# Minibinder swaps against ribonuclease VapC

The target was ribonuclease VapC from Pseudomonadota.

Target sequence: MAVFDTSAVLAILLGEPGGDTAAAQLIDSLVSTVNVIEVLTRLVDGGATVSKAEAFFLQLGLQVVDLDHHQAIDAAGLRAATRHRGLSLGDRACLALARREGLPVLTADRQWEGLDVGVDIRQIR

Starting binder: HSLAEEKQAEVEAIIANPTLTAREKVAQFAEIVRTLERRTKGESKATRKAISDLFLALAFRLSEQFDDPESNALFLELMKEIAKIQ

Backbone model:
Amino acid sequence: MAVFDTSAVLAILLGEPGGDTAAAQLIDSLVSTVNVIEVLTRLVDGGATVSKAEAFFLQLGLQVVDLDHHQAIDAAGLRAATRHRGLSLGDRACLALARREGLPVLTADRQWEGLDVGVDIRQIR
Amino acid sequence: HSLAEEKQAEVEAIIANPTLTAREKVAQFAEIVRTLERRTKGESKATRKAISDLFLALAFRLSEQFDDPESNALFLELMKEIAKIQ
């Protein structure tokens, strides 16, 4: 079980390096709805309709978890520890979900290296 | 016509062909993609990315003709093939 950030999901969908490593972790894994926005937007920018982008995303079988009030507060609280690395709102939503669930995060984003935010951060490439 | 333009025209003909099944269209598209991957290995990174982006958009357009899980799985594999052009 893990929480997937946007880059990990896209590595699977678009065949990027580390996609097979990420795909091995799909069972019983989670993704925040904030990261789903980013995934679907990337596919739409590549030429997909929203409906088709969603259909491709749903093939992965990840459990989609809504951003709730407590996660929003927690994500806001992560700003100070993550601002210097340029982590987005979606990255902080991903970390907040992982902190709530006590799960590791899968990412391809090297900017997450060494962050001390109470989450086991695992690189897929 | 450039190689990419020539192959784009071939893919557009596949998309428009009403006698082909989803599986046949994807298989023929994938063969064109494999040909492009081989014949563009000497091109710049920017050129390969532009070709990959073009054919990804074409794959998304073809995918609109089908909406079942089996066809979607075929398209995901095709998108992985397209990614190899980069």
């Amino acid at each position: 079980m893990a929480v997937f950030d946007t880059s990990a999901v896209l590595a699977i969908l678009l065949g990027e390096p580390g996609g097979d490593t990420a795909a091995a972790q799909l069972i019983d894994s989670l993704v925040s709805t904030v990261n789903v926005i980013e995934v679907l937007t990337r596919l739409v920018d590549g030429g997909a309709t929203v409906s088709k982008a969603e259909a491709f995303f749903l093939q992965l079988g990840l459990q989609v978890v809504d951003l709730d009030h407590h996660q929003a507060i927690d994500a806001a609280g992560l700003r100070a520890a993550t601002r210097h690395r340029g982590l987005s709102l979606g990255d902080r939503a991903c970390l907040a979900l992982a902190r709530r669930e006590g799960l590791p995060v899968l990412t391809a984003d090297r900017q997450w290296e060494g962050l001390d935010v109470g989450v086991d951060i695992r690189q897929i490439r | 016509h450039s190689l990419a333009e020539e192959k784009q025209a071939e893919v557009e003909a596949i998309i428009a062909n009403p006698t082909l099944t989803a599986r046949e269209k994807v298989a023929q598209f994938a063969e064109i993609v494999r040909t492009l991957e081989r014949r563009t290995k000497g091109e710049s990174k920017a050129t390969r990315k532009a070709i990959s982006d073009l054919f990804l958009a074409l794959a998304f357009r073809l995918s609109e003709q089908f909406d079942d899980p089996e066809s979607n799985a075929l398209f995901l594999e095709l998108m992985k093939e397209i990614a190899k052009i980069q």

All structures and outcomes below are predictions from a structural model, plausible but never checked by experiment.

## F60V and E64L

The first candidate changed two residues in binder helix 3. Phe60 had rested against the target's Leu43, Gly46, Gly47, Ala48 and Phe56, while Glu64 had hydrogen-bonded to target Thr49 and lain beside Lys52. The predicted effect was strongly negative, and the starting design remained the incumbent. The model could not place this binder reliably. Losing the ring, the polar contact or both could have been responsible.

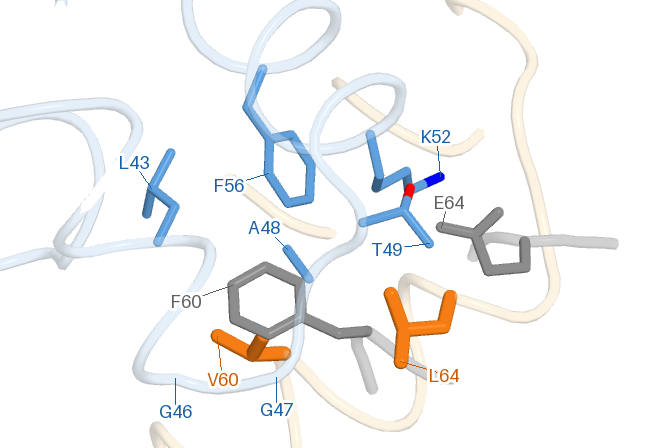
F60V and E64L near target Leu43, Thr49, Lys52 and Phe56, with old side chains gray, new ones orange and target residues blue. Throughout, dashed lines are the polar contacts of just the one model drawn; the text goes by what most predictions agree on, which may be fewer bonds.

## N72G

Asn72, in binder helix 4, had hydrogen-bonded to the target's Lys52 and touched its Phe56 and Gln59. With glycine there, the modelled interaction got weaker. Gly72 only grazed Gln59, and binder Phe60, Ser63 and Pro69 each lost a contact, although Met79 reached target Leu14. Removing the polar side chain probably loosened the site, and glycine also tends to destabilize helices.

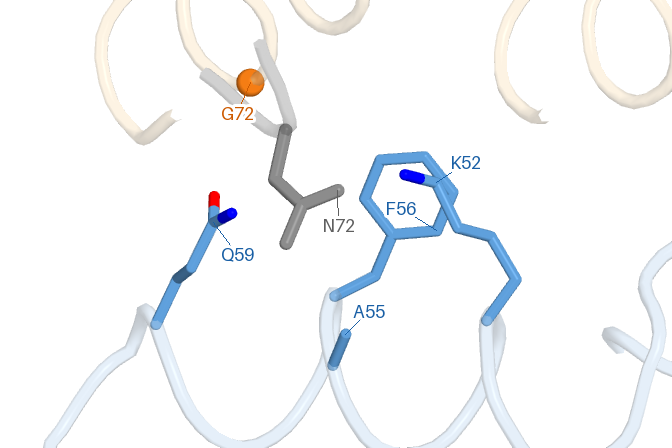
N72G with target Lys52, Ala55, Phe56 and Gln59.

## F60L and P69S

This candidate replaced binder Phe60, seated between target Leu43 and Phe56, and Pro69 in helix 4, whose backbone had bonded to target Gln59. The pair was predicted to diminish binding. Leu60 no longer reached Leu43, while Ser69 kept the backbone bond and added another hydrogen bond to Gln59. Leucine may have filled the site less well than a flat ring, but the swaps could not be separated.

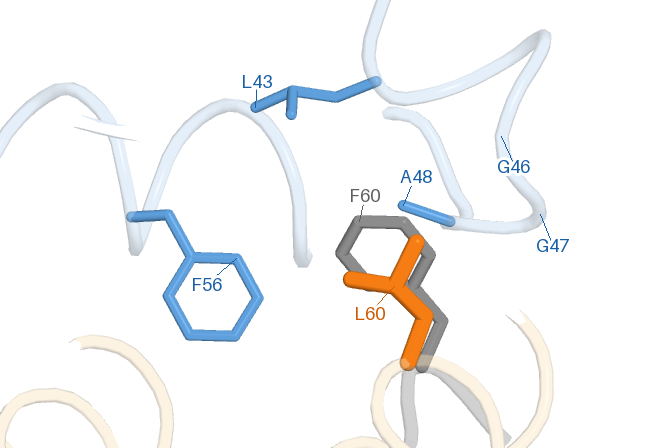
F60L with target Leu43, Gly46, Gly47, Ala48 and Phe56.

## F75A and A83L

In binder helix 4, Phe75 had leaned on the target's Phe56 and Ala83 on its loop residue Gly15. Swapping both made the modelled interaction much weaker. Ala75 still touched Phe56, but Leu83 met target Leu14 instead of Gly15. Binder Lys80 also reached Leu14, while Phe60 lost target Leu43 and Leu76 lost Gln59. Less bulk at one position and more at the other may have shifted the helix.

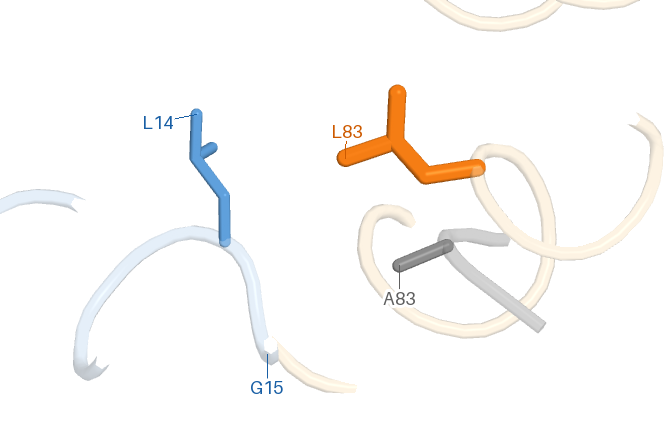
A83L with target Leu14 and Gly15.

## E64N and A73T

Binder Glu64 had engaged target Thr49 and Lys52, and Ala73 in helix 4 had only brushed target Gln59. The predicted effect of the two swaps was negative. Asn64 bonded to the backbone of target Gly47 and Thr49 but left Lys52. Thr73 bonded to Gln59, while binder Pro69 lost its own bond there. The new hydrogen bonds apparently did not make up for what was lost, perhaps including a negative charge near the lysine.

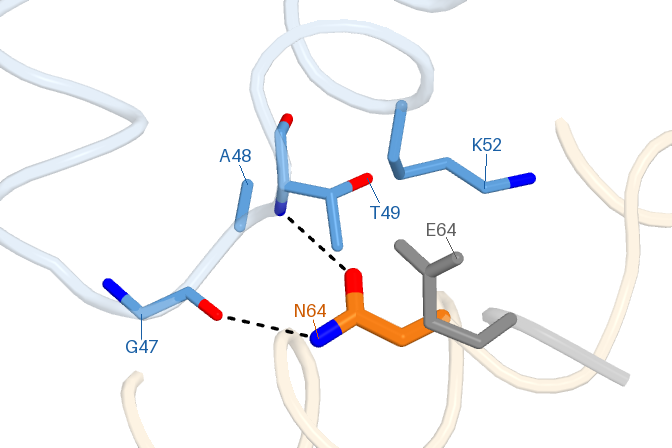
E64N with target Gly47, Ala48, Thr49 and Lys52.

## A83V

Here binder Ala83, which had sat against target Gly15, was swapped alone. Valine was predicted to diminish binding. It lost Gly15 and scarcely reached target Leu14. Glycine lets a partner approach its backbone closely, and a larger side chain probably could not, which also fitted the earlier result with leucine.

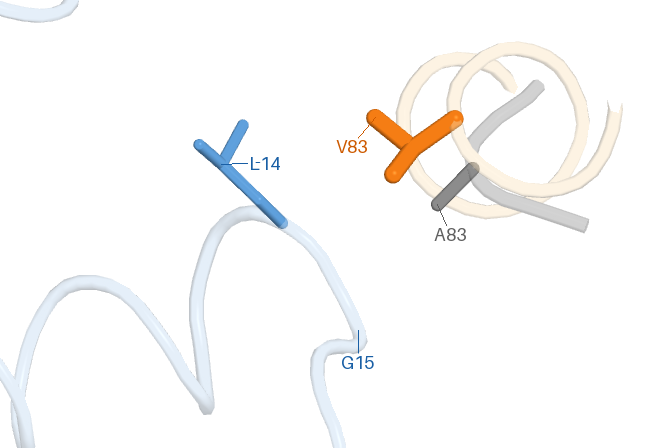
A83V with target Leu14 and Gly15.

## L76V

Leu76, in binder helix 4, had touched the target's Leu13, Phe56 and Gln59. Shortening it to valine had a strongly negative predicted effect. Val76 kept Phe56 and Gln59 but fell short of Leu13. Leucine's reach seemed necessary to cover this hydrophobic patch, and valine's poorer fit to a helix may have added to the cost.

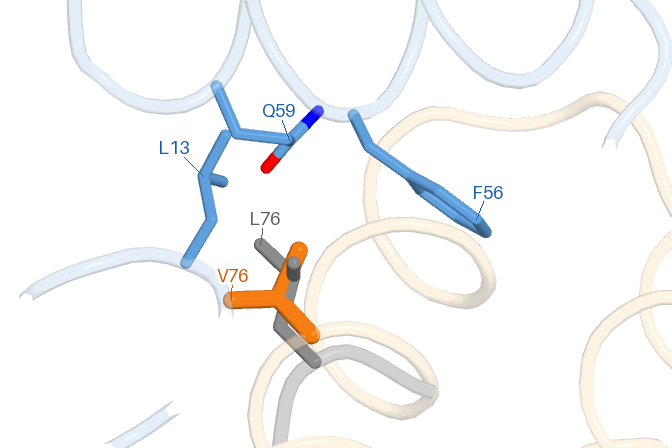
L76V with target Leu13, Phe56 and Gln59.

## E64A and P69K

Binder Glu64 had lain against target Thr49 and Lys52, and the backbone of Pro69 had bonded to target Gln59. The modelled interaction got weaker when both were replaced. Ala64 made no lasting contact, and binder Phe60 lost target Leu43. Since Lys69 preserved the backbone bond, the missing glutamate was the likelier cause, though it was not isolated.

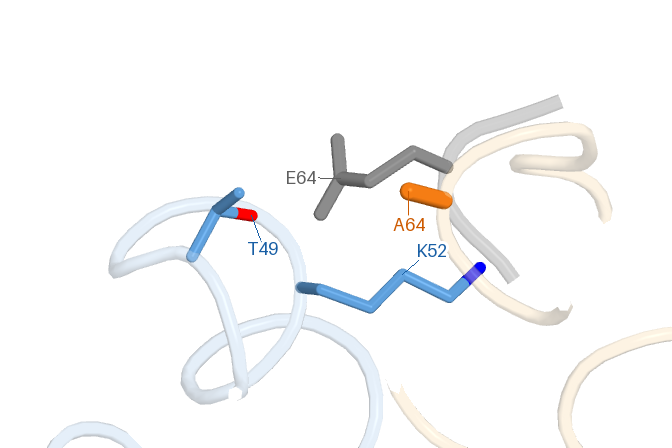
E64A with target Thr49 and Lys52.

## L54R and N72D

Leu54, in binder helix 3, had made no regular contact with the target, whereas Asn72 had hydrogen-bonded to target Lys52. The predicted effect was about neutral, so the incumbent stayed. Arg54 also remained clear of the target. Asp72 formed a salt bridge with Lys52 and kept target Phe56 and Gln59, while binder Phe60 lost Leu43. A charge pair may offer little over a hydrogen bond, because charged groups are costly to strip of water.

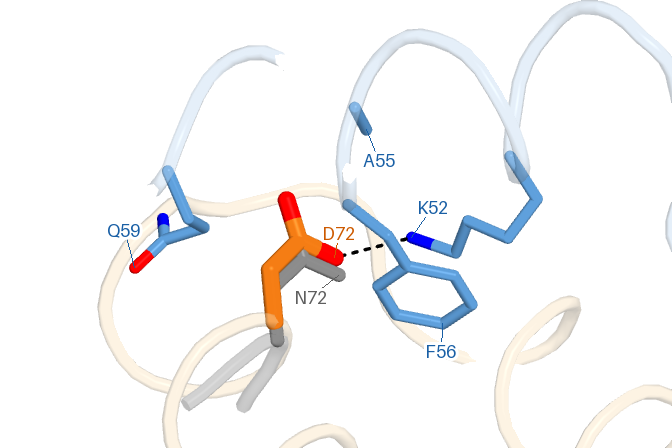
N72D with target Lys52, Ala55, Phe56 and Gln59.

## F60E and N72W

This candidate swapped binder Phe60, from the nonpolar site by target Leu43, and Asn72, the partner of target Lys52. Together they were predicted to diminish binding sharply, and no dependable bound arrangement emerged. A charge in a nonpolar site and a bulky ring replacing a small polar group were both plausible causes.

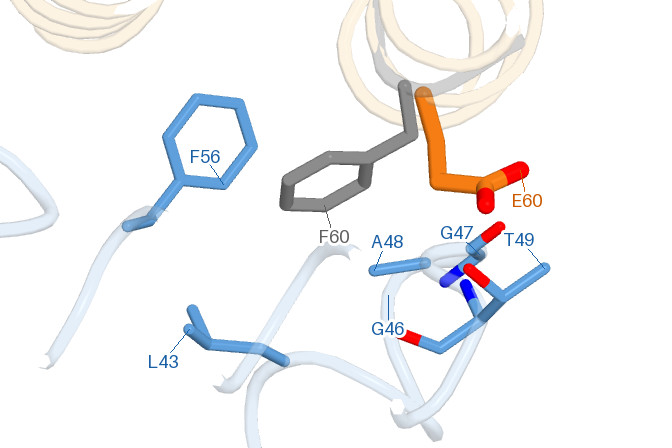
F60E, laid onto the earlier design's pose, with target Leu43, Gly46, Gly47, Ala48, Thr49 and Phe56.

## F60Y

Tyrosine added only a hydroxyl to binder Phe60, whose ring had spanned target Leu43, Gly46 to Ala48, and Phe56. The modelled interaction became weaker. Tyr60 kept all of these but Leu43, and its hydroxyl found no bonding partner on the target. That loss had been tolerated in the L54R and N72D candidate, so an awkward fit for the hydroxyl may have mattered more.

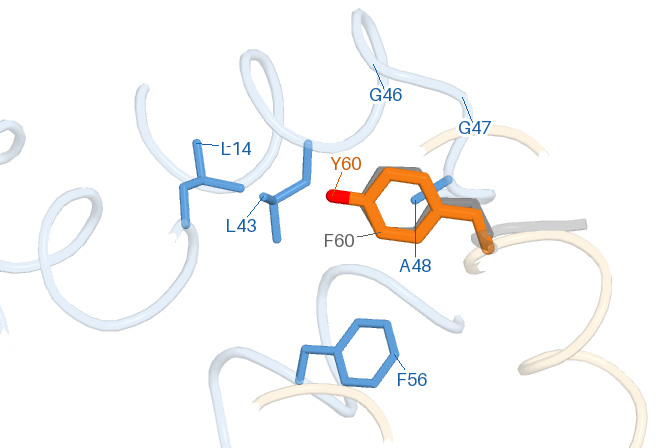
F60Y with target Leu14, Leu43, Gly46, Gly47, Ala48 and Phe56.

## A73T

Binder Ala73, in light contact with target Gln59, was now swapped by itself. Predicted binding was essentially unchanged, and the swap was not kept. Thr73 hydrogen-bonded to Gln59, but binder Leu76 lost touch with that residue, so the changes may have cancelled. This pointed to E64N as the likelier liability in their earlier pairing.

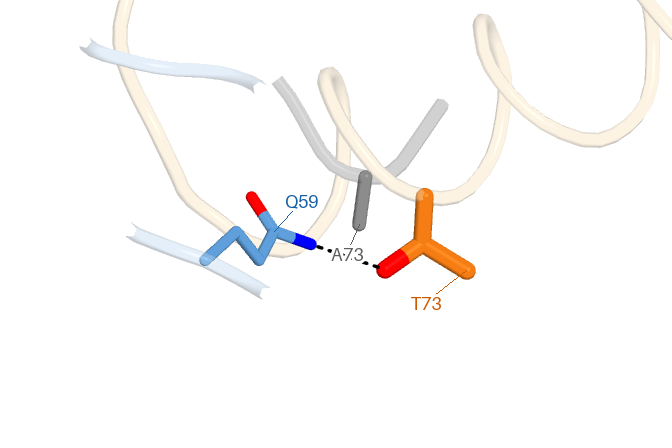
A73T with target Gln59.

## L20E and S52A

Neither Leu20, in a binder loop, nor Ser52, in binder helix 3, had been in sustained contact with the target. The predicted effect was positive, and this candidate became the incumbent, carrying both swaps forward. The contacts did not explain it: neither new residue engaged the target, and binder Met79 drew back from target Phe56. Alanine may have steadied the helix, or glutamate may have suited the loop better.

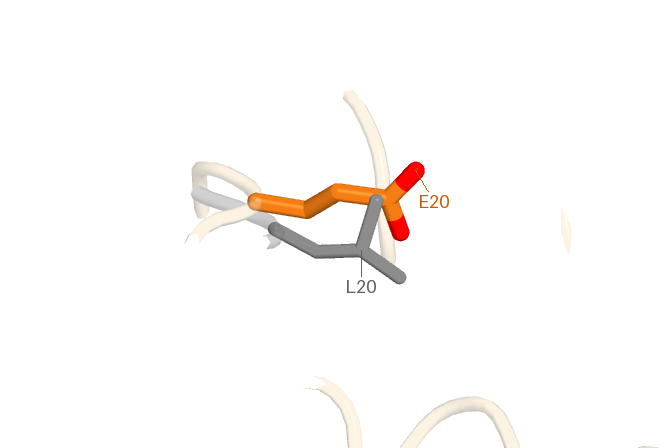
L20E, with no target residue close enough to be drawn.

## M79F

In the new incumbent, Met79 of binder helix 4 only skimmed the target's Leu13, Leu14 and Phe56. Phenylalanine was predicted to boost binding, so M79F joined L20E and S52A in the incumbent. Phe79 settled against Phe56. A rigid aromatic ring probably met the target's ring more consistently than flexible methionine had.

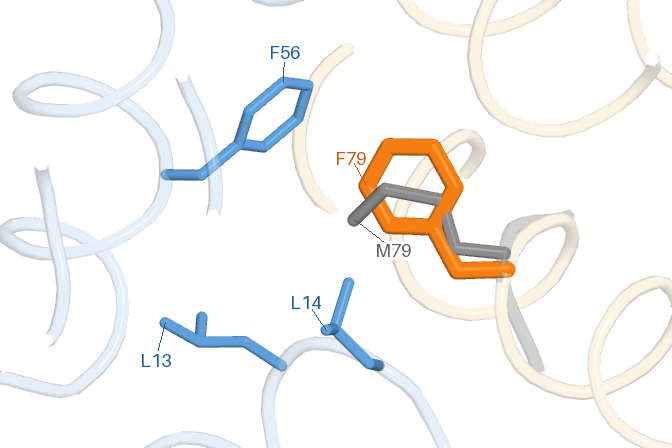
M79F with target Leu13, Leu14 and Phe56.

## F60W

Binder Phe60, still lodged among target Leu43, Gly46 to Ala48, and Phe56, was enlarged to tryptophan. The predicted effect was negative. Trp60 kept Leu43 but traded Gly46 for target Lys52. Binder Asn72 switched its hydrogen bond from Lys52 to target Gln59, Ser63 lost Phe56, Leu76 lost Gln59, and Phe79 gained target Leu14. The larger ring seemed to disturb its neighbors' fit.

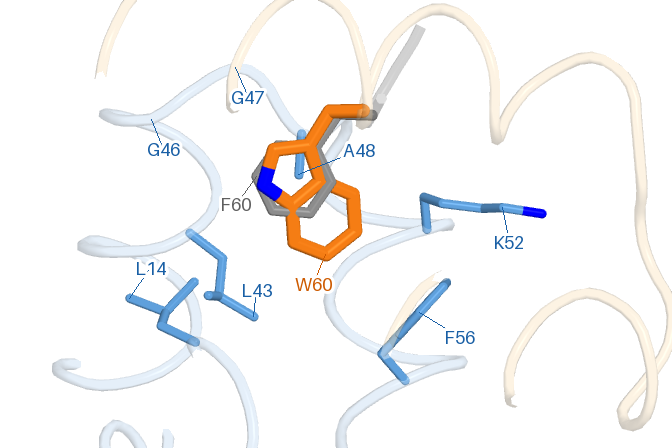
F60W with target Leu14, Leu43, Gly46, Gly47, Ala48, Lys52 and Phe56.

## F60A

Alanine removed the binder's Phe60 ring from between target Leu43 and Phe56. The modelled interaction got far weaker. Ala60 touched only target Gly47 and Ala48, and a new bond from binder Glu64 to the target's Thr49 backbone did not compensate. As a lone swap, this was good evidence that filling the site mattered.

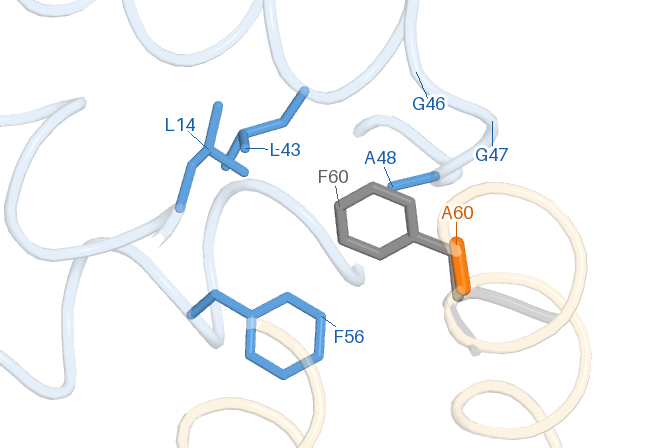
F60A with target Leu14, Leu43, Gly46, Gly47, Ala48 and Phe56.

## F60N and F79I

Binder Phe60 and Phe79 had both contacted target Phe56, with Phe60 also covering Leu43 and Gly46 to Ala48. Replacing them was predicted to diminish binding greatly. Asn60 bonded to the Gly46 backbone but lost Leu43 and Phe56, while Ile79 kept Phe56. Among other shifts, binder Leu56 moved from target Leu14 to Gly46, and Ala83 left target Gly15. Position 60 was the likelier cause, given the alanine result, though isoleucine may have contributed.

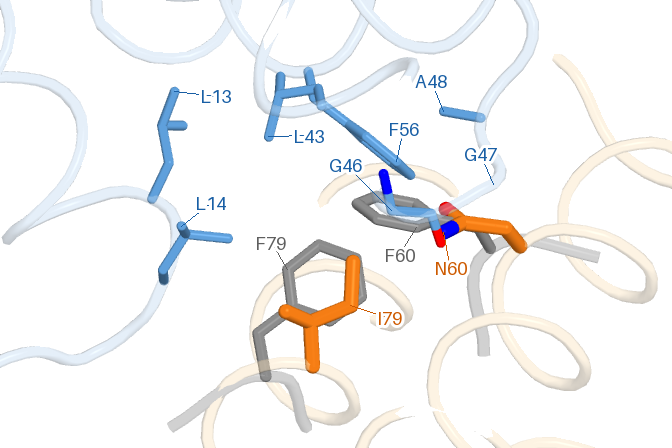
F60N and F79I with target Leu13, Leu14, Leu43, Gly46, Gly47, Ala48 and Phe56.

## The final design

The best design carried L20E, S52A and M79F, and its modelled interaction was much stronger than that of the starting binder. Its confidently predicted interface also included binder Leu56 against target Leu14 and a salt bridge from binder Lys80 to target Asp20.

Final binder: HSLAEEKQAEVEAIIANPTETAREKVAQFAEIVRTLERRTKGESKATRKAIADLFLALAFRLSEQFDDPESNALFLELFKEIAKIQ

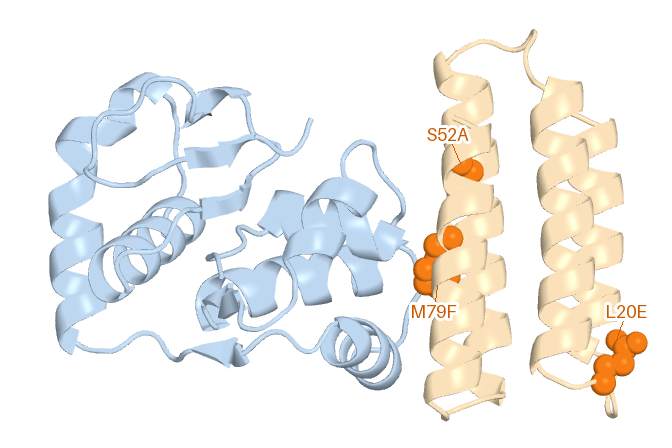
The final complex, with the target pale blue, the binder pale orange and side chains that differ from the start as orange spheres.

## What the predictions favor

The predictions favored a hydrophobic cluster around target Phe56, built from binder Phe60, Phe75, Leu76 and Phe79. Position 60 did best with phenylalanine, as every candidate with a smaller, larger or more polar residue there fell behind. Position 76 favored leucine's reach to target Leu13, position 79 an aromatic ring, and position 83 a small alanine against target Gly15.

Around that cluster, the model preferred Glu64 beside target Thr49 and Lys52, although it was never swapped alone, and asparagine or aspartate at binder position 72 to meet Lys52. Away from the interface, Glu20 and Ala52 were favored as a pair. The predictions argued against shrinking the hydrophobic anchors, crowding target Gly15 or putting glycine at position 72, and extra hydrogen bonds to target Gln59 brought no evident gain.